Interviewer: The target is a Knr4/Smi1-like domain-containing protein from Bacteroidota: MKDFENILIENGWKKHIENSENSSLIFEDIEKMIGFKLPDDYSEYVQNFYGGENFIGNEYIILWDLNDLVEYNQDYEIIQNLKNIIGIGGNGGGEFIGIEYLKDSEYRIVLCPLIGMNEKDFMEIGSSFSDFLMRLQLGKNWFK

The starting nanobody, numbered sequentially, is: EVQLVESGGGLVQAGGSLRLSCVASGIIFRFMLMAWYRQPPGNERDWVATIGHRLTKYADSVKGRFTVSRDNAKNTLYLQMNSLEPEDTATYYCWDYKYEIWGQGTLVTVSS

Predicted structure:
């Protein structure tokens, strides 16, 4: 569980110095907007770290800041066009990284095109936020 | 389909400055990982600088003289080149890391 924090810190992500009172309100608004609760590992990450970007292993990723989640999901119409998903970042190109709710508090992390986005094009890149980061740290590529 | 169009090249004297632009279309620009490369006459393309959402990196030969930046509202990538030297003479290209697409290039000539 703490392994994902070490991966992020080693790759330049920074933890918050102070707690934000607004974090819980933003978090409630997000969960109301998407209709499901976010998984515990991502929730711990997004409330305790600033957003960031870097290569982790062989892949470039961006993870959006908590304060940007609503705006970016609305701007790209992710929630308008897709169900049971929230965008949380991107790969530096035309694809977003998302958390898909499956059922019974099960999730997966997917990669999906931003233009012409469709559930049929979801590519699983992790079985959890922690697993997604671990795969990258071990040198796994998106498409192999 | 992504299309990249560079502009802003020209003839400049050594010690001068130029600002290159690269306009992107056909993709969501805000988070694209992009780069500037240059191709000196008769040589291969050399990496110059890379820019992500906030990340910037520079080749040693241009550190402190060149600055890469972006304007997401205009879908435009910039390369500010200061203290230009004749060795900076090249055709400059922008590059999209993910789709591996080049622009058509813009020529910079630095005279002594």
């Amino acid at each position: 569980m703490k392994d994902f924090e070490n991966i992020l810190i080693e790759n330049g992500w920074k933890k918050h110095i102070e707690n934000s009172e607004n974090s819980s309100l933003i978090f409630e608004d997000i969960e109301k907007m998407i209709g499901f609760k976010l998984p515990d590992d991502y929730s711990e990450y997004v409330q305790n770290f600033y957003g960031g970007e870097n290569f982790i292993g062989n892949e470039y990723i961006i993870l959006w800041d908590l304060n940007d989640l609503v705006e970016y999901n609305q701007d790209y119409e992710i929630i308008q066009n897709l169900k049971n998903i929230i965008g949380i970042g991107g790969n530096g190109g035309g694809e977003f990284i998302g958390i898909e709710y499956l059922k019974d508090s099960e999730y997966r992390i997917v990669l999906c095109p931003l233009i012409g986005m469709n559930e049929k094009d979801f590519m699983e890149i992790g079985s959890s936020f922690s697993d997604f980061l671990m795969r990258l740290q071990l040198g796994k590529n998106w498409f192999k | 389909e992504v299309q990249l169009v560079e502009s802003g090249g020209g003839l400049v004297q050594a010690g001068g400055s130029l600002r290159l632009s690269c306009v992107a279309s056909g993709i969501i620009f805000r988070f694209m990982l992009m780069a500037w490369y240059r191709q000196p006459p008769g040589n291969e393309r050399d990496w110059v600088a890379t820019i992500g959402h906030r990340l910037t990196k520079y080749a040693d030969s241009v550190k402190g003289r060149f600055t890469v930046s972006r304007d997401n509202a205009k879908n435009t990538l910039y390369l500010q080149m200061n203290s230009l030297e004749p060795e900076d003479t090249a055709t400059y290209y922008c590059w999209d890391y993910k789709y591996e697409i080049w622009g058509q290039g813009t020529l910079v000539t630095v005279s002594s």

Designer: All structures and binding effects here are computed, not measured.

Interviewer: What happens with p.Gly52Ser? This CDR2 glycine only grazes the target's Glu53 and Tyr60.

Designer: The mutant is expected to be a far weaker binder, and no reliable complex emerges. There may be no room for a side chain here, or the loop may need glycine's backbone freedom.

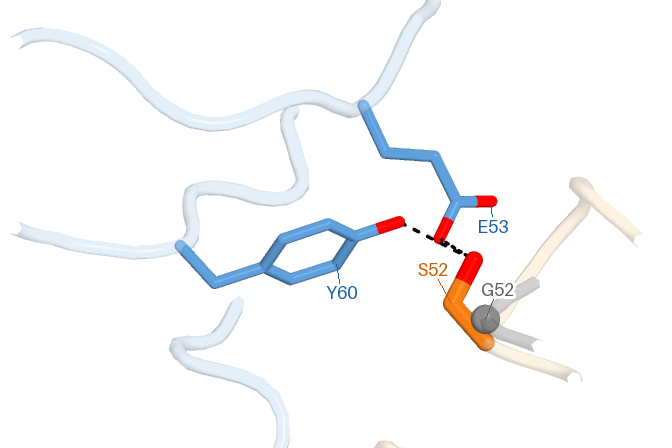
The site of p.Gly52Ser near Glu53 and Tyr60, with the old side chain gray, the new one orange and target residues blue, as in all close-ups. In every panel, a dashed line is a polar contact in that particular model; the discussion ignores those that don't recur across predictions.

Interviewer: Take p.His53Tyr/p.Arg54Gly/p.Lys98Leu. In CDR2, His53 and Arg54 hydrogen-bond through the backbone to target Glu53; His53 also bonds to Tyr60 and rests on Ile62. Lys98, in CDR3, lies against target Asn91 and Gly93.

Designer: Together they are computed to be unfavorable. Tyr53 reaches target Trp64 and Tyr72 and hydrogen-bonds to Asp68, while Leu98 moves to Gly94, Leu114 and Ile115. The nanobody shifts, pulling its Leu33 and Tyr97 off target Phe55. That loss may outweigh the gains, but no single substitution can be blamed.

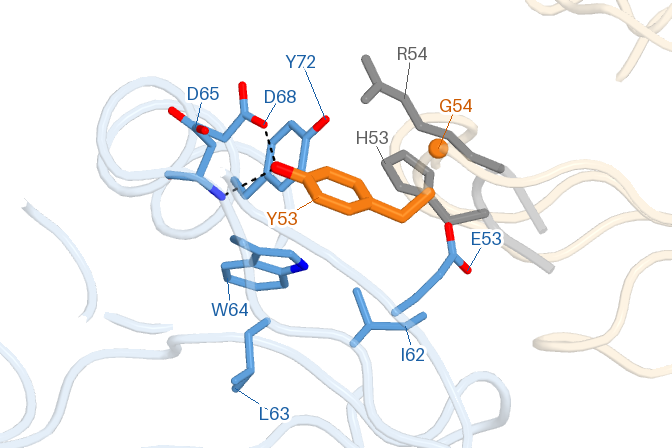
Substitutions p.His53Tyr/p.Arg54Gly with target Glu53, Ile62, Trp64, Asp68 and Tyr72.

Interviewer: And p.Ile28Leu, where CDR1 meets the target's Tyr76 and Leu114?

Designer: Predicted binding is essentially unchanged. Leucine keeps those partners and adds target Gly94 and Ile115, so touching more residues need not help.

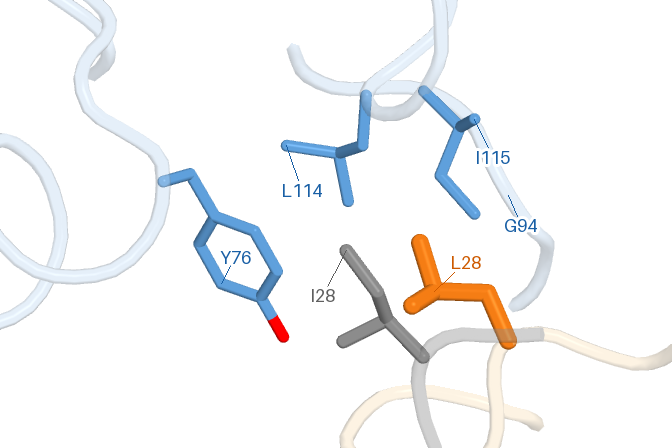
Substitution p.Ile28Leu beside target Tyr76, Gly94, Leu114 and Ile115.

Interviewer: What about p.Leu33Ser? This CDR1 leucine sits against target Phe55, Tyr60 and Gly92, with a backbone hydrogen bond to that glycine.

Designer: It is computed to be highly unfavorable, leaving no dependable binding arrangement. Small, polar serine probably cannot cover those aromatic rings as leucine does.

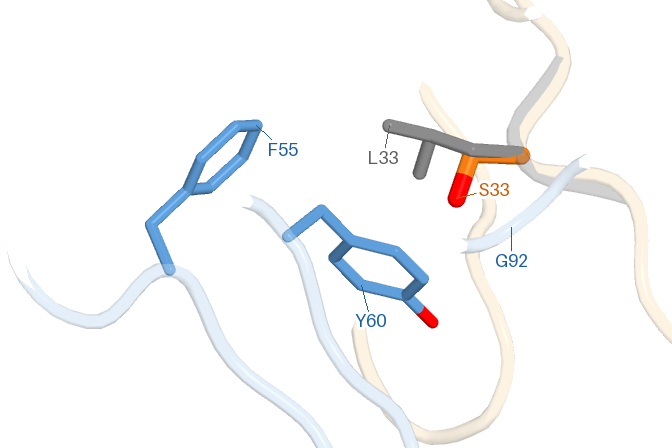
Substitution p.Leu33Ser laid onto the earlier design's pose, with target Phe55, Tyr60 and Gly92.

Interviewer: How does p.Ile28Val fare, again starting from isoleucine against target Tyr76 and Leu114?

Designer: This mutant is expected to be a stronger binder and becomes the running best. Valine retains both contacts and adds target Gly94. Since leucine also reaches Gly94 without benefit, valine's smaller size is the likelier explanation.

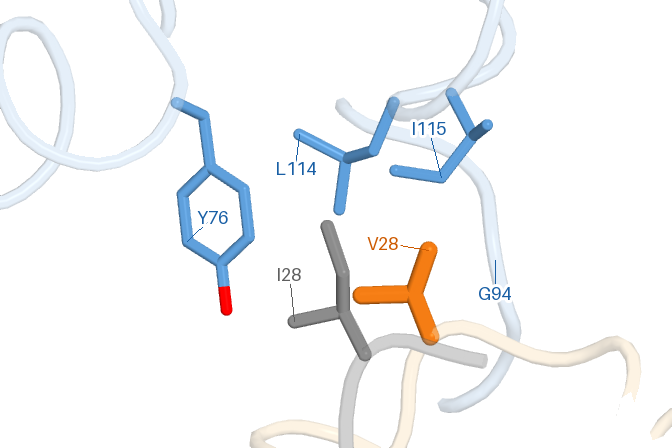
Substitution p.Ile28Val among target Tyr76, Gly94, Leu114 and Ile115.

Interviewer: With Val28 in place, consider p.Glu100Asp, at a CDR3 position with no lasting target contact.

Designer: The substitution is computed to be favorable and joins the running best. Aspartate makes no steady contact either, but the nanobody's Phe31 gains target Leu114 and its Tyr97 gains Tyr60. The shorter side chain may act indirectly through loop shape; the contacts do not settle it.

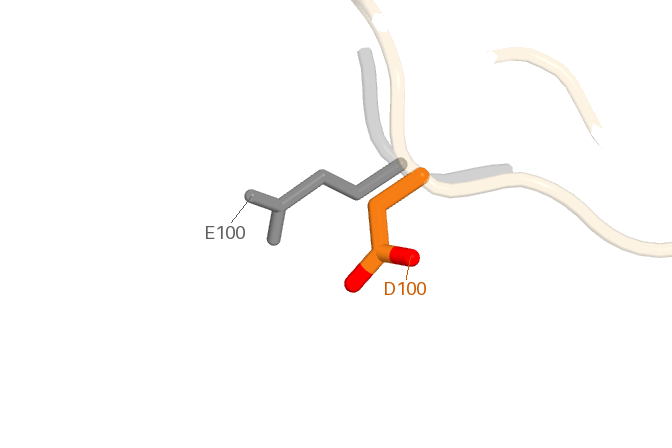
Substitution p.Glu100Asp, with no target residue near enough to draw.

Interviewer: Now p.Val28Ile/p.Met32Ser/p.His53Phe. In the running best, Val28 touches target Tyr76, Gly94, Leu114 and Ile115, and CDR1's Met32 brushes Gly92. His53 contacts target Ile62 and hydrogen-bonds to Tyr72 and, through the backbone, Glu53.

Designer: The combination is computed to be about neutral and is not kept. Phe53 adds target Trp64, Ile28 lacks the Tyr76 and Leu114 contacts, and Ser32 still only brushes Gly92. Gains and losses may cancel.

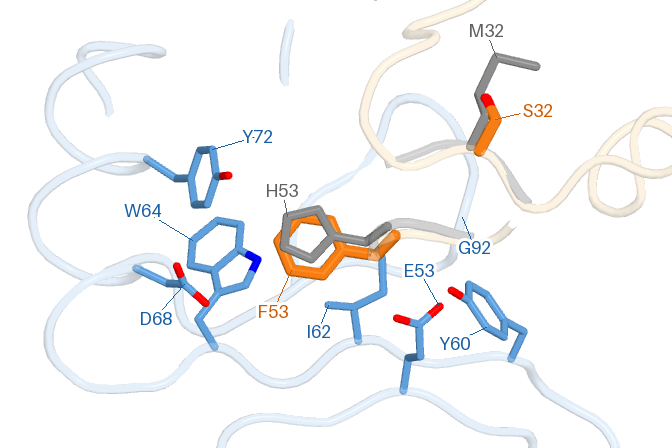
Substitutions p.Met32Ser/p.His53Phe with target Glu53, Ile62, Trp64, Tyr72 and Gly92.

Interviewer: What of p.Arg54Tyr? Besides its backbone bond to target Glu53, the arginine now forms a salt bridge with Asp68 and a hydrogen bond with Tyr72.

Designer: Expected binding stays about level, so arginine remains. Tyrosine hydrogen-bonds to target Asp68 and the Asp65 backbone, and lies against Ile62 and Trp64. These contacts apparently make up for the lost salt bridge, suggesting that positive charge is optional.

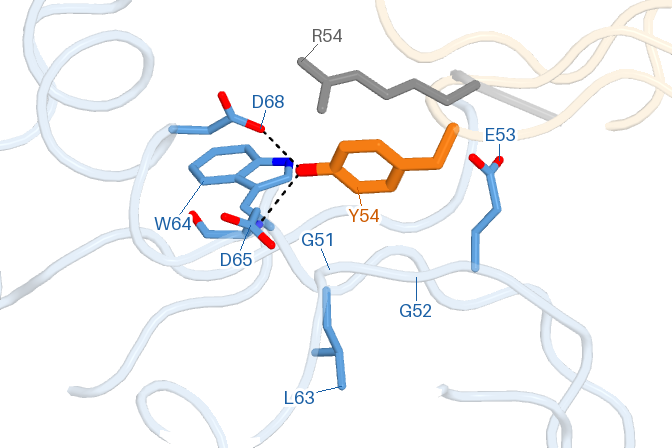
Substitution p.Arg54Tyr with target Gly51, Gly52, Glu53, Trp64, Asp65 and Asp68.

Interviewer: And p.Arg54Ala, replacing that same partner of target Glu53, Asp68 and Tyr72?

Designer: A much weaker binder is expected, with no credible docking. Alanine could still make the backbone bond, so the likely problem is that its methyl group cannot reach or bond to Asp68.

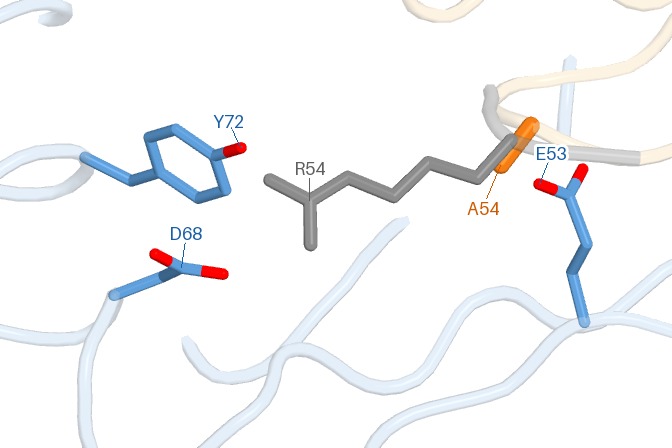
Substitution p.Arg54Ala near target Glu53, Asp68 and Tyr72.

Interviewer: Consider p.Arg54Lys/p.Tyr97Leu/p.Lys98Arg. Arg54 pairs with target Asp68, and CDR3's Tyr97 leans on Phe55 and Tyr60. Lys98 touches target Asn91 and Gly93 and now forms a salt bridge with Glu59.

Designer: This set is computed to be strongly unfavorable, and the complex cannot be placed with confidence. The charges are preserved, so a lost aromatic ring or altered side-chain shapes might be responsible. This mutant alone cannot say which.

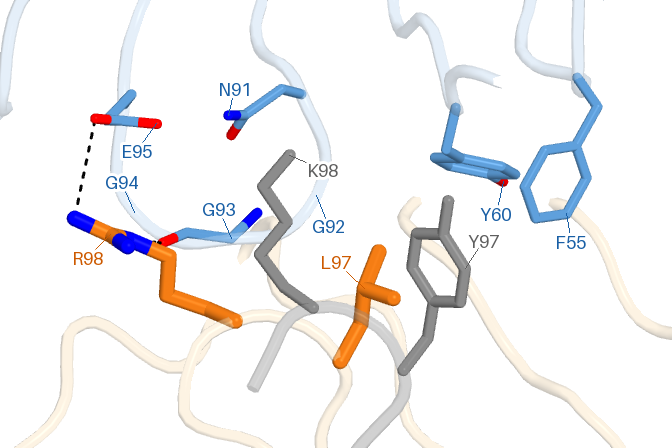
Substitutions p.Tyr97Leu/p.Lys98Arg near target Phe55, Tyr60, Asn91 and Gly93.

Interviewer: What does p.Arg54Gly do by itself, given arginine's bonds to target Glu53, Asp68 and Tyr72?

Designer: It is expected to make a far weaker binder, again without a trustworthy complex. The earlier mutant containing Gly54 does dock, perhaps because its Tyr53 takes over the bond to target Asp68.

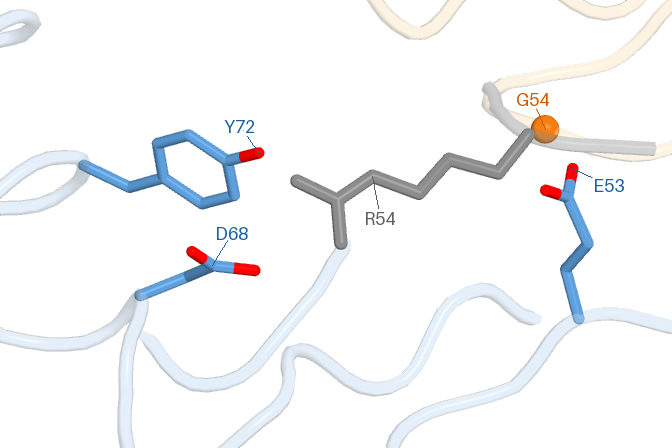
Substitution p.Arg54Gly near target Glu53, Asp68 and Tyr72.

Interviewer: How about p.Phe31Tyr/p.Tyr97Phe/p.Tyr99Met? CDR1's Phe31 nestles among target Trp64, Tyr72, Tyr76 and Leu114. In CDR3, Tyr97 contacts target Phe55 and Tyr60, while Tyr99 skims Gly94.

Designer: The computed effect is very unfavorable, with no convincing bound structure. A hydroxyl at position 31 could be hard to bury in that hydrophobic pocket, although either CDR3 substitution might also contribute.

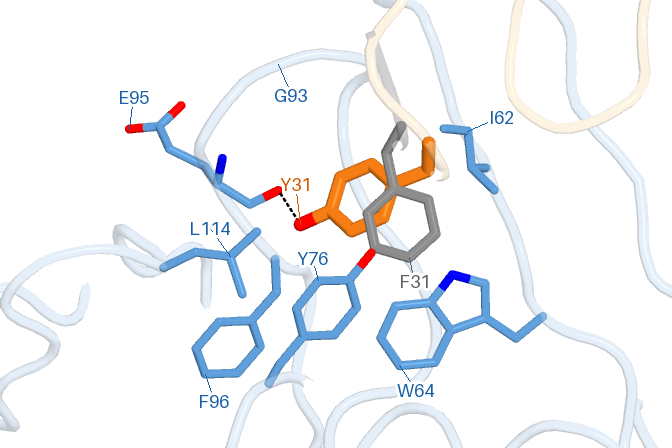
Substitution p.Phe31Tyr with target Ile62, Trp64, Tyr76 and Leu114.

Interviewer: And p.Phe31Trp alone, in that pocket of target Trp64, Tyr72, Tyr76 and Leu114?

Designer: That mutant is expected to be a weaker binder. Tryptophan adds target Ile62, Gly92 and a hydrogen bond to the Gly93 backbone, but loses Tyr72. The nanobody's Tyr97 also leaves target Tyr60. The larger ring probably disturbs the surrounding fit.

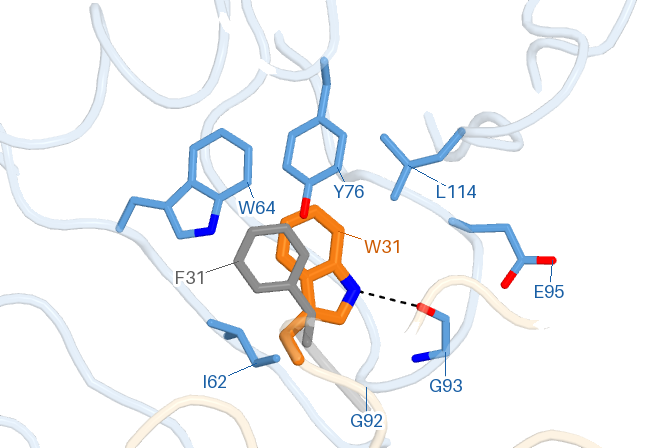
Substitution p.Phe31Trp with target Ile62, Trp64, Tyr76, Gly92, Gly93 and Leu114.

Interviewer: What happens with just p.Arg54Lys, where arginine engages target Glu53, Asp68 and Tyr72?

Designer: Little changes in predicted binding, and the running best stands. Lysine keeps the Glu53 bond and Asp68 salt bridge, so the lost Tyr72 bond seems dispensable. This also points to the CDR3 substitutions as the trouble in the earlier mutant containing Lys54.

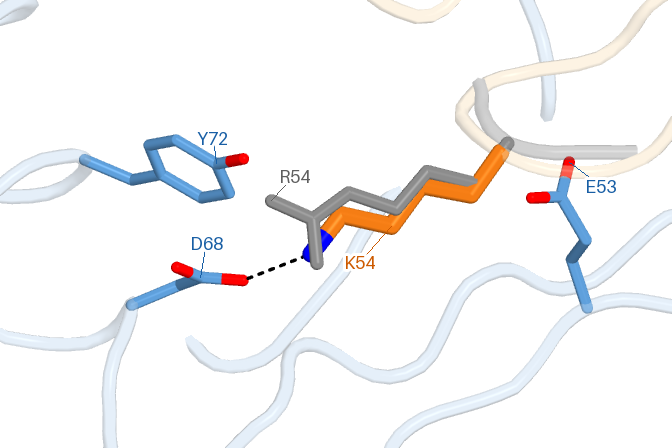
Substitution p.Arg54Lys beside target Glu53, Asp68 and Tyr72.

Interviewer: Take p.Met32Ala/p.Met34Leu/p.His53Phe. In CDR1, Met32 brushes target Gly92 and Met34 has no persistent contact. His53 touches target Ile62 and bonds to Glu53 and Tyr72.

Designer: Together these are computed to be favorable, giving a new running best. Phe53 keeps the backbone bond and contacts target Ile62, Trp64, Asp68 and Tyr72, while Ala32 and Leu34 hardly engage the target. Phenylalanine plausibly suits this largely hydrophobic patch, but it also appears in a neutral combination, so it cannot take sole credit.

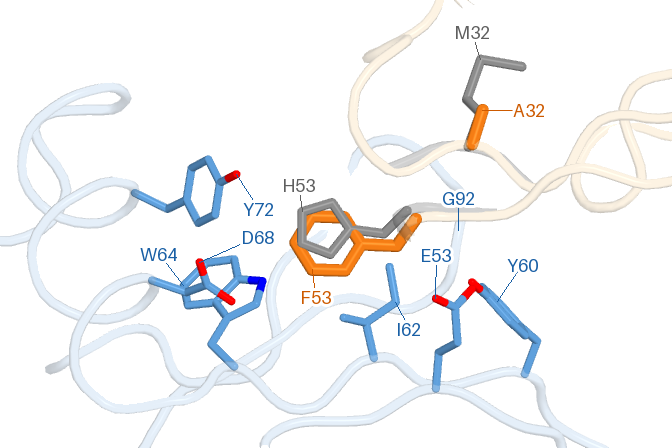
Substitutions p.Met32Ala/p.His53Phe with target Glu53, Ile62, Trp64, Asp68, Tyr72 and Gly92.

Interviewer: Which design is best overall?

Designer: The one carrying p.Ile28Val/p.Met32Ala/p.Met34Leu/p.His53Phe/p.Glu100Asp. It is expected to be a far stronger binder than the start, though confidence in its modelled interface is moderate.

Its sequence is: EVQLVESGGGLVQAGGSLRLSCVASGIVFRFALLAWYRQPPGNERDWVATIGFRLTKYADSVKGRFTVSRDNAKNTLYLQMNSLEPEDTATYYCWDYKYDIWGQGTLVTVSS

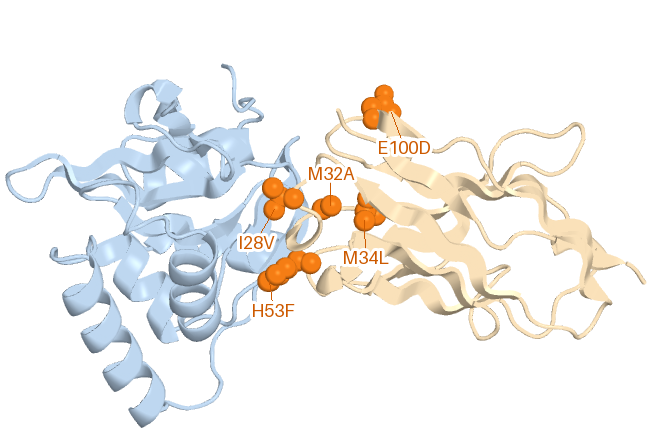
The final complex, with the target pale blue, the nanobody pale orange and side chains that differ from the start as orange spheres.

Interviewer: What does this target want from a binder?

Designer: The predictions favor well-fitted hydrophobic side chains: Val28 against target Tyr76 and Leu114, Phe31 among Trp64, Tyr72 and Tyr76, and Leu33 over Phe55 and Tyr60. In CDR2, they favor Gly52, backbone bonds from positions 53 to 55 to target Glu53, and a long side chain at 54 that bonds to target Asp68, whether arginine, lysine or tyrosine.

Phe53 is supported only alongside Ala32 and Leu34. In CDR3, the best design has Asp100 and keeps Tyr97 on target Phe55, with Lys98 and Tyr99 along the glycine-rich loop, though those retained residues are never varied singly. The predictions argue against serine at 33 or 52, tryptophan at 31, and shrinking position 54 to alanine or glycine.